The target was a Rieske domain-containing protein from Pseudomonadota.

Target sequence: MSQAWKQYRSAPQPGTRLMRFEELPPGDTRSLTLQSENGSFPLLLLRLDEIPLAYVNACPHQYLPLDQRGKRVLSQDGEALRCTNHDATFSARTGEGLSGHGEGCALDPVPLSVDDDGWLVIGNAE

Starting nanobody, numbered sequentially along its chain: QVQLVESGGGLVQAGDSLRLSCAASGRTSSIYVMAWFRQAPGKEREFVAAIGWSGSSTYYADSVRGRFTISKDNAKNTVNLRMNSLKSEDTAIYYCAANSRGGYLGYIFTGSLDYWGQGTQVTVSS

The predicted pose of the binder on its target:
Amino acid sequence: MSQAWKQYRSAPQPGTRLMRFEELPPGDTRSLTLQSENGSFPLLLLRLDEIPLAYVNACPHQYLPLDQRGKRVLSQDGEALRCTNHDATFSARTGEGLSGHGEGCALDPVPLSVDDDGWLVIGNAE
Amino acid sequence: QVQLVESGGGLVQAGDSLRLSCAASGRTSSIYVMAWFRQAPGKEREFVAAIGWSGSSTYYADSVRGRFTISKDNAKNTVNLRMNSLKSEDTAIYYCAANSRGGYLGYIFTGSLDYWGQGTQVTVSS
């Protein structure tokens, strides 16, 4: 599976707690900036009902945050992420580019799990 | 450890229905999501459907939405896939897969799941 997120110098350690899963509302996105010893790591979280998903929050066209110009990143049906700066959409489920400047490109997925205390965690919680 | 066993595959004609079952055994209390994937000859394995822990959150690939129904029997630790209006393009090996809560939840739709069955062949003739 894609490991592109690990190539970022600022990539957080697996096991890093992000937020409580219950605080991530379905049908919406949440952007976070994680601080590591090597810099900031921009993260976009979303929740498709019971499934949490995350991507590096960098649109591949110009590497700007998807939500830079607005909060309406996730489509109403929950199937697409829209870059608020450009004509680009991506599959919410996979990060693959669907239209516009996203075609031929993909967002970088970041693996999530949920630990025993209900926290979203990068990588495996075990 | 979780073990998954698929059943119900076979040869049918276009327009027919078929029901696949996936039985889970072992440490099944840790299972958070169960899913079906399929792989046709010469193609990459692709997502078909998933069902969350509650049994009420279901997810379908666009190619099967409205024709396939995923359901879960918690008492028997089984997941069923009812496939209606089958087409020749549905011909594939169908794999059951599952993740625990502490596994990789963010990659569920691209096939990074912790546990996999051996697969069952479905062949749809014209």

All structures and effects on binding described here were computed, and none was measured in a laboratory.

The first mutant combined W53Y in the binder's CDR2 with G103Q and S112V in CDR3. The W53 backbone had hydrogen-bonded to target E50, G103 had grazed the target, and S112 had rested against target M1. Upon these edits, the complex was predicted to form more readily, and the mutant became the current lead. The new residues kept the old contacts, while binder Y104 gained a backbone hydrogen bond to target N124 and binder L105 lost its packing against target S113. Valine may have suited the nonpolar methionine better, but no single edit could be credited.

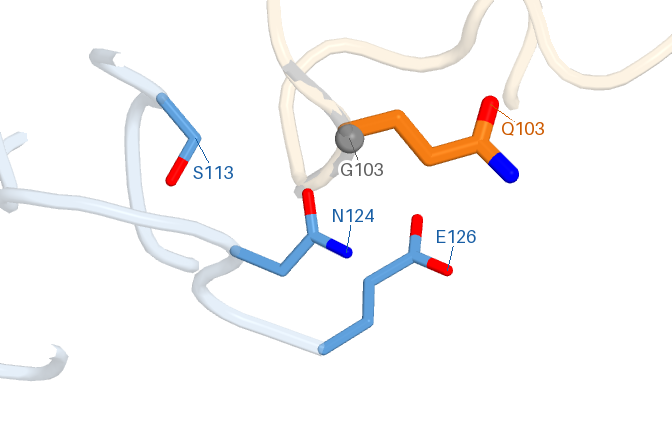
G103Q near target S113, N124 and E126, with the old side chain gray, the new one orange and target residues blue. In every panel, a dashed line is a polar contact in that particular model; the description keeps to bonds found in a majority of the models.

L105V and Y107R came next. L105 had touched target P52 and paired backbones with target L112, while Y107 had lain against target M1, P109 and P111. With these edits, the binder's engagement was expected to be severely impaired. No reliable pose emerged. A shorter, branched valine and a charged arginine probably fitted these nonpolar surfaces poorly.

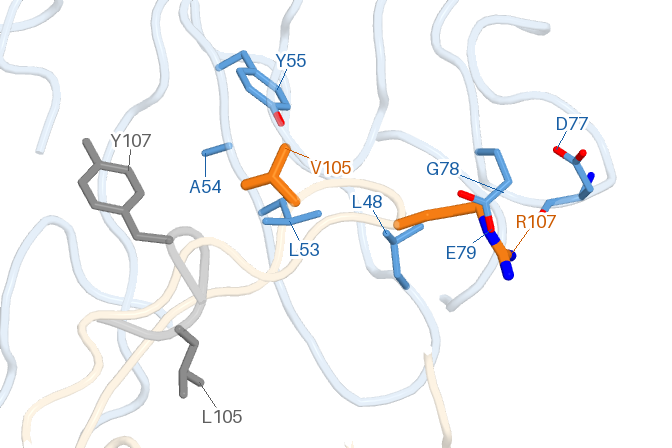
Y107R and L105V, overlaid on the lead's pose, near target L48, L53 and E79.

Q103I, Y107K and F109D altered a glancing contact, the tyrosine on the target's prolines, and a phenylalanine against target I51 and R93. This variant was predicted to lose much of its affinity. Its placement was uncertain. Aspartate might in principle attract target R93, but exchanging two rings for charges likely cost too much packing.

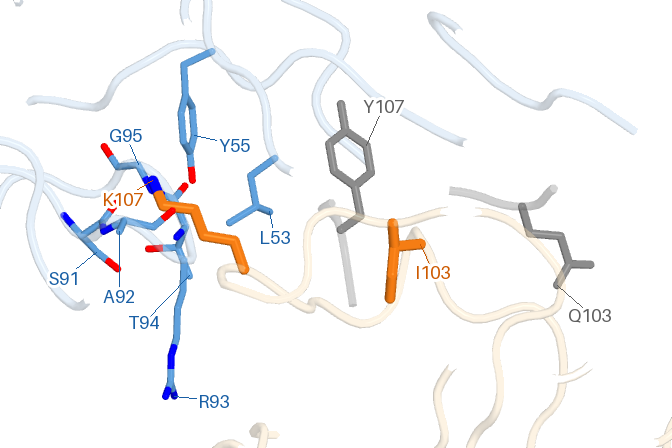
Y107K and Q103I, overlaid on the lead's pose, near target L53, R93 and T94.

S100H changed a serine that brushed target E126, and F109Y added a hydroxyl to the ring beside target I51 and R93. The modelled complex formed far less readily. Its contacts could not be assigned, though either enlarged side chain may have lacked room.

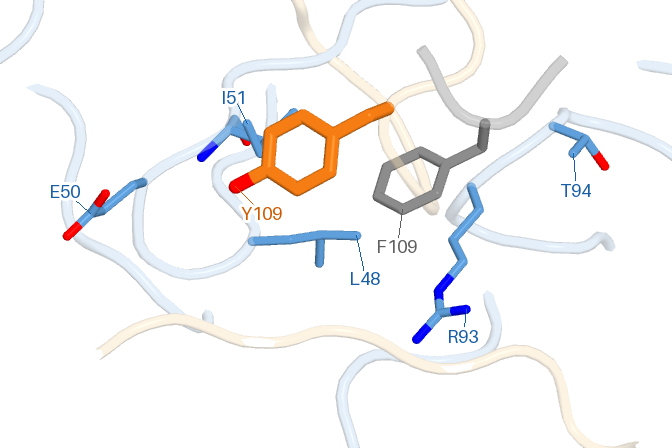
F109Y, overlaid on the lead's pose, near target I51, R93 and T94.

Y104F removed the hydroxyl from a ring touching target M1, P111, G123 and N124, while Y107G removed the side chain lying on target P109 and P111. Engagement was predicted to suffer greatly. The binder found no convincing position. Losing a whole ring and loosening the loop seemed a likelier cause than losing a hydroxyl.

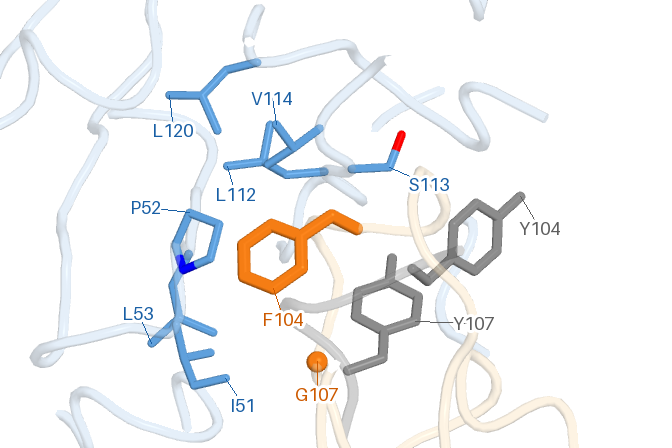
Y104F and Y107G, overlaid on the lead's pose, near target P52, L112 and V114.

Y32H, in CDR1, replaced a tyrosine hydrogen-bonded to the backbone of target E50, and G102Q replaced a glycine that paired backbones with target A125. The mutant was expected to lose substantial affinity. With no dependable pose, the cause remained open: histidine may have fallen short of the target, or glutamine may have crowded the backbone pairing.

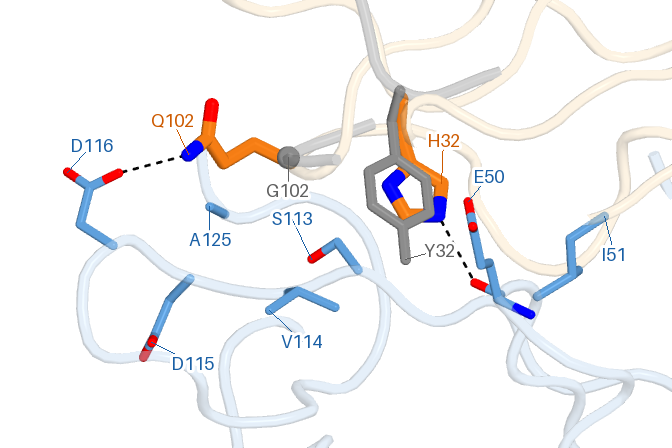
G102Q and Y32H near target E50, V114 and A125.

Q103G and V112S restored two starting residues, at the glancing contact and beside target M1, while Y107R again replaced the ring on the target's prolines. Upon these edits, the complex was computed to form much less readily. Its geometry was unresolved. The reversions may have contributed, but the recurring loss of binder Y107 suggested that this ring mattered.

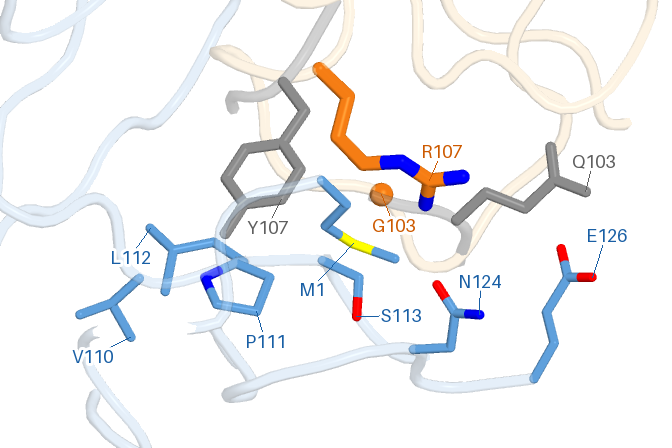
Y107R and Q103G, overlaid on the lead's pose, near target M1, P111 and N124.

Y32R, Q103I and V112P changed the tyrosine bonded to target E50, the lightly touching glutamine, and the valine against target M1. Modelled engagement was strongly impaired. No arrangement could be trusted. Arginine may not have reproduced the tyrosine's hydrogen bond, and proline may have distorted the base of CDR3.

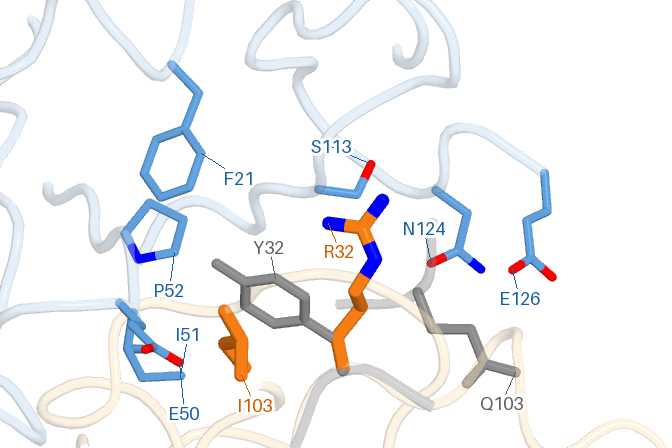
Y32R and Q103I, overlaid on the lead's pose, near target E50, S113 and N124.

S57V, Y59F and I108K all faced one stretch of the target. S57 had hydrogen-bonded to target D49 and E50, Y59 had bonded to the backbone of target L48 and E50, and I108 had contacted target I51. Predicted affinity fell sharply. The binder could not be placed with confidence, plausibly because two bonding hydroxyls were gone and a charge had replaced a hydrophobic contact.

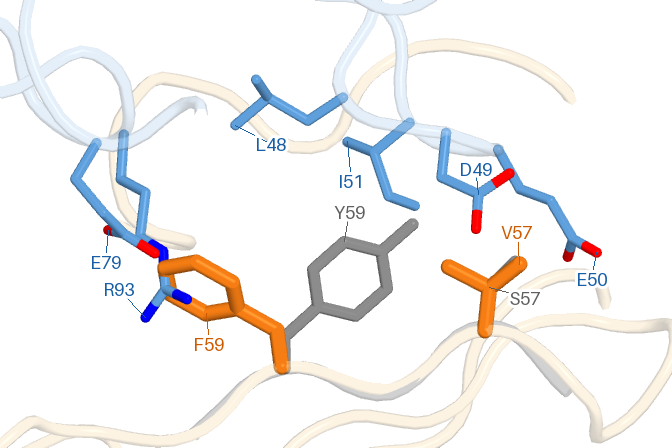
Y59F and S57V, overlaid on the lead's pose, near target L48, D49 and E50.

Y104E and Y107M replaced both rings around target P111, and G106L enlarged a glycine that skimmed target P52, L53, R93 and L112. The complex was predicted to form far less readily. No clear binding mode remained. Leucine may have been too bulky for the glycine's place, and flexible methionine may have been a poor substitute for a flat ring.

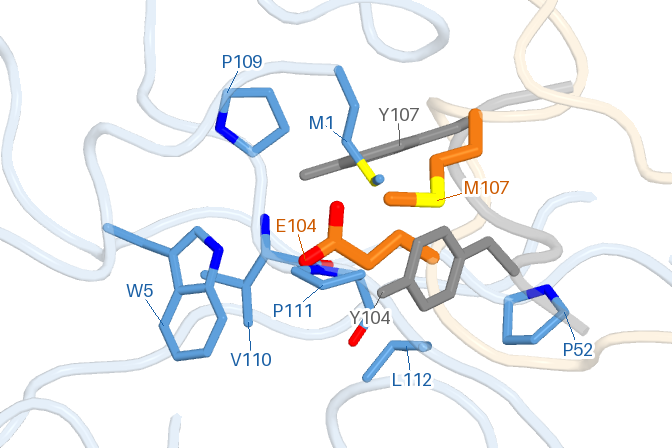
Y104E and Y107M, overlaid on the lead's pose, near target M1, P109 and P111.

S54R was then paired with Y104E. S54 had hydrogen-bonded to target E50 through both backbone and side chain, and Y104 had touched target M1, P111, G123 and N124. Engagement was predicted to be enhanced, and this mutant became the current lead. R54 kept the backbone bond and lay against target F21 and E50. E104 retained the tyrosine's contacts except target M1, so a ring was evidently dispensable there. Binder G55 and S56 gained backbone bonds to target E50 and binder Y32 reached target V114, although binder S57 lost its bond to target D49. Arginine's length and positive charge may have settled CDR2 around the acidic loop, but the two edits' shares could not be separated.

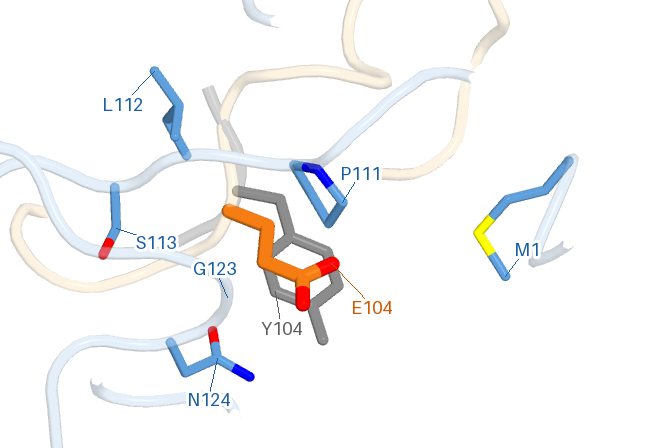
Y104E near target P111, G123 and N124.

G102F, G106N and F109W enlarged three residues of the new lead. G102 had paired backbones with target V114 and A125, G106 had lightly met the target, and F109 had leaned on target R93. The variant was expected to lose a great deal of affinity. It had no well-defined pose, perhaps because the closely fitted loop could not accommodate the bulk.

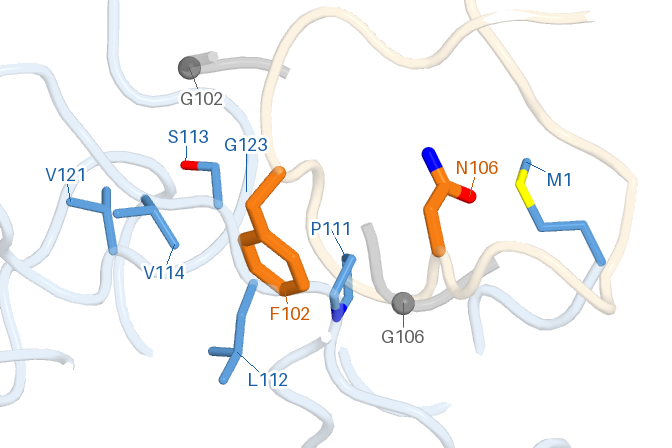
G102F and G106N, overlaid on the lead's pose, near target P111, L112 and V114.

Y59H, L105V and V112L changed the tyrosine bonded to target L48 and E50, the leucine on target P52, and the valine on target M1. Upon these edits, the modelled complex formed much less readily. The new contacts were indeterminate. Histidine and valine may simply have been too short to replace Y59 and L105.

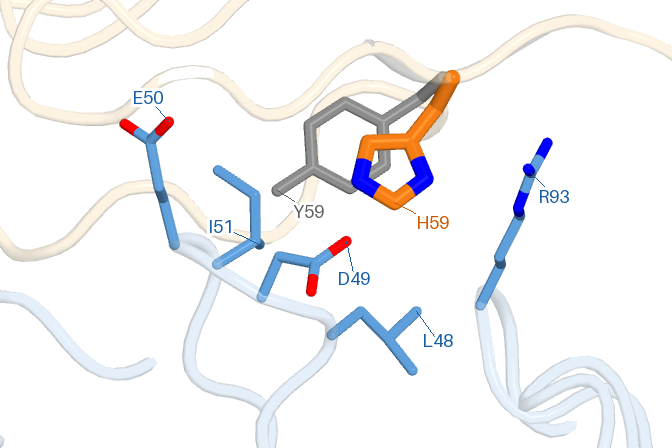
Y59H, overlaid on the lead's pose, near target L48, E50 and I51.

Y32V, Y59R and Y107W replaced the two tyrosines bonded to the backbone of target E50 and a third that covered the target's prolines and bonded to the backbone of target S2. Computed engagement was badly impaired. No credible pose was found. All three hydroxyls were lost, probably along with their hydrogen bonds.

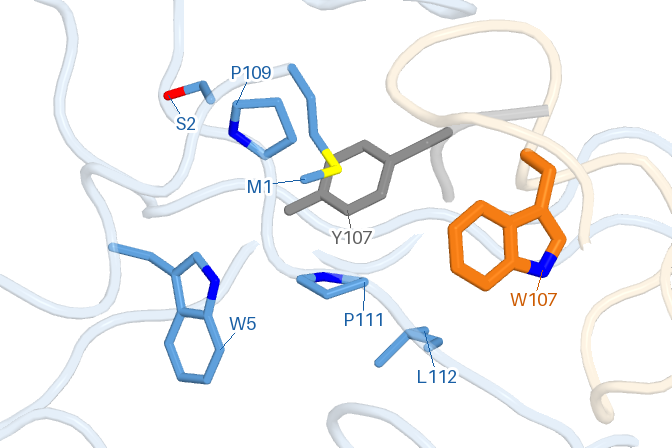
Y107W, overlaid on the lead's pose, near target M1, S2, P109 and P111.

Y32P removed the tyrosine touching target E50 and V114, and E104S shortened the glutamate lying along target P111, G123 and N124. Predicted affinity dropped steeply. The binder shifted, P32 made no lasting contact, and S104 kept only the backbone bond to target N124. Binder R54 also lost its hold on target F21 and E50, suggesting that the disturbance had spread to CDR2.

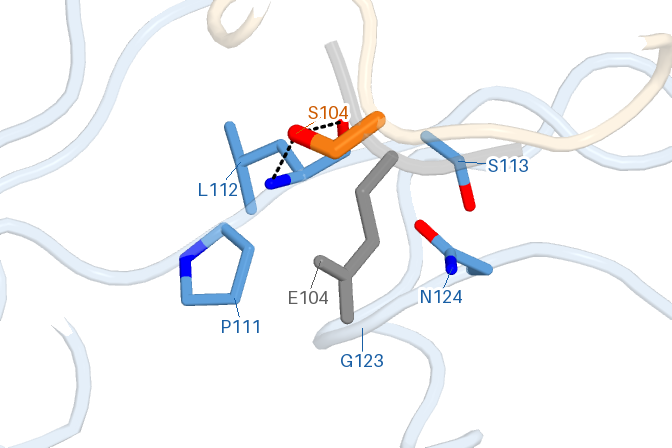
E104S near target P111, G123 and N124.

E104G and Y107W changed the two side chains flanking target P111. The complex was predicted to form far less readily. Its structure remained in doubt. Glycine presumably gave up the glutamate's packing, while tryptophan, though aromatic, was larger than tyrosine and lacked its hydroxyl.

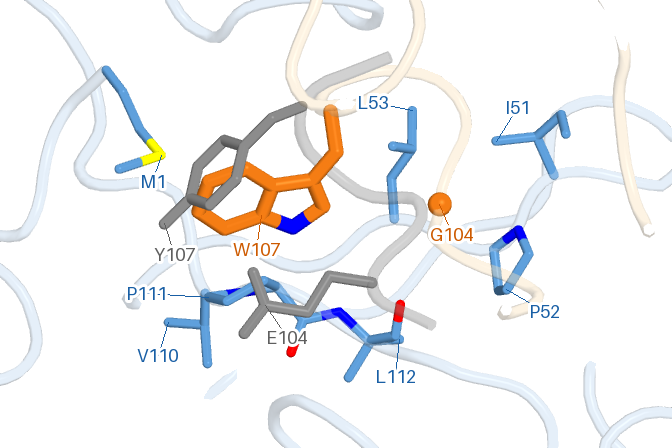
Y107W and E104G, overlaid on the lead's pose, near target M1, P111 and L112.

S56Y, Y59T and F109H altered a serine whose backbone bonded to target E50, the tyrosine against target L48 and I51, and the ring on target R93. With these edits, engagement was expected to be greatly weakened. The prediction settled on no firm pose. Threonine probably could not span the tyrosine's reach, though added bulk at binder position 56 or polarity at 109 may also have mattered.

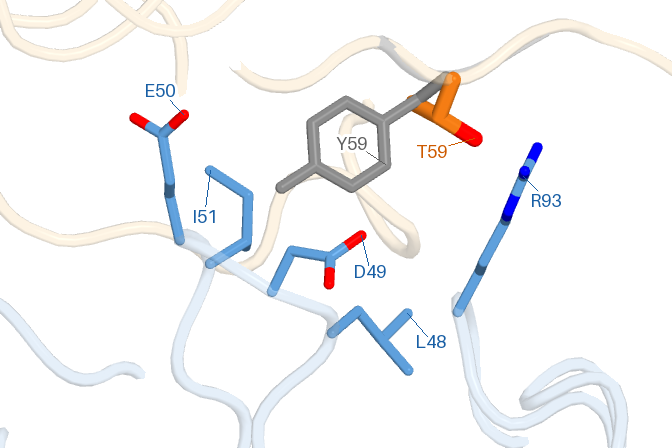
Y59T, overlaid on the lead's pose, near target L48, E50 and I51.

The best design overall carried W53Y, S54R, G103Q, Y104E and S112V. It was predicted to bind far better than the starting nanobody, with a confidently modelled interface.

Final sequence: QVQLVESGGGLVQAGDSLRLSCAASGRTSSIYVMAWFRQAPGKEREFVAAIGYRGSSTYYADSVRGRFTISKDNAKNTVNLRMNSLKSEDTAIYYCAANSRGQELGYIFTGVLDYWGQGTQVTVSS

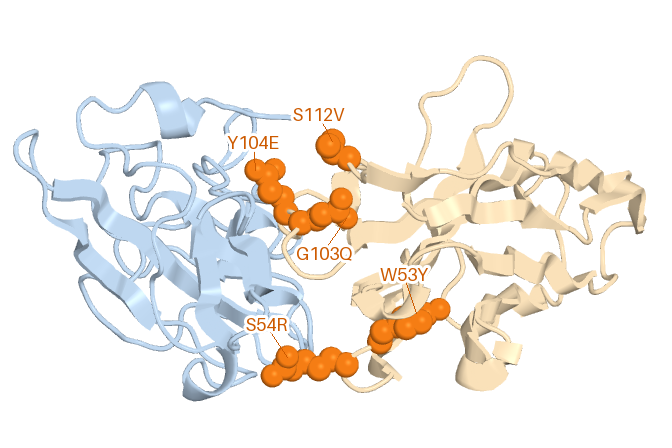
The final complex, with the target pale blue, the binder pale orange and side chains that differ from the start as orange spheres.

The predictions favored a binder that held two neighboring regions of this target, although the edits always came in groups, so each position's needs remained an inference. Around target L48 to I51, they favored tyrosines at binder positions 32 and 59 to reach the target's backbone, and a CDR2 whose backbone cradled target E50, with arginine at 54 and small residues at 55 to 57. Along target P109 to V114 and the nearby chain ends, they favored a close-fitting CDR3, with glycines at 102 and 106, leucine at 105, tyrosine at 107, and a side chain at 104 long enough to pack, such as glutamate. Nonpolar binder residues I108, F109 and V112 completed the fit against target I51, R93 and M1. The combinations to avoid were those that replaced the three bonding tyrosines, enlarged those two glycines, shortened L105, exchanged F109, or put charges at binder positions 107 to 109.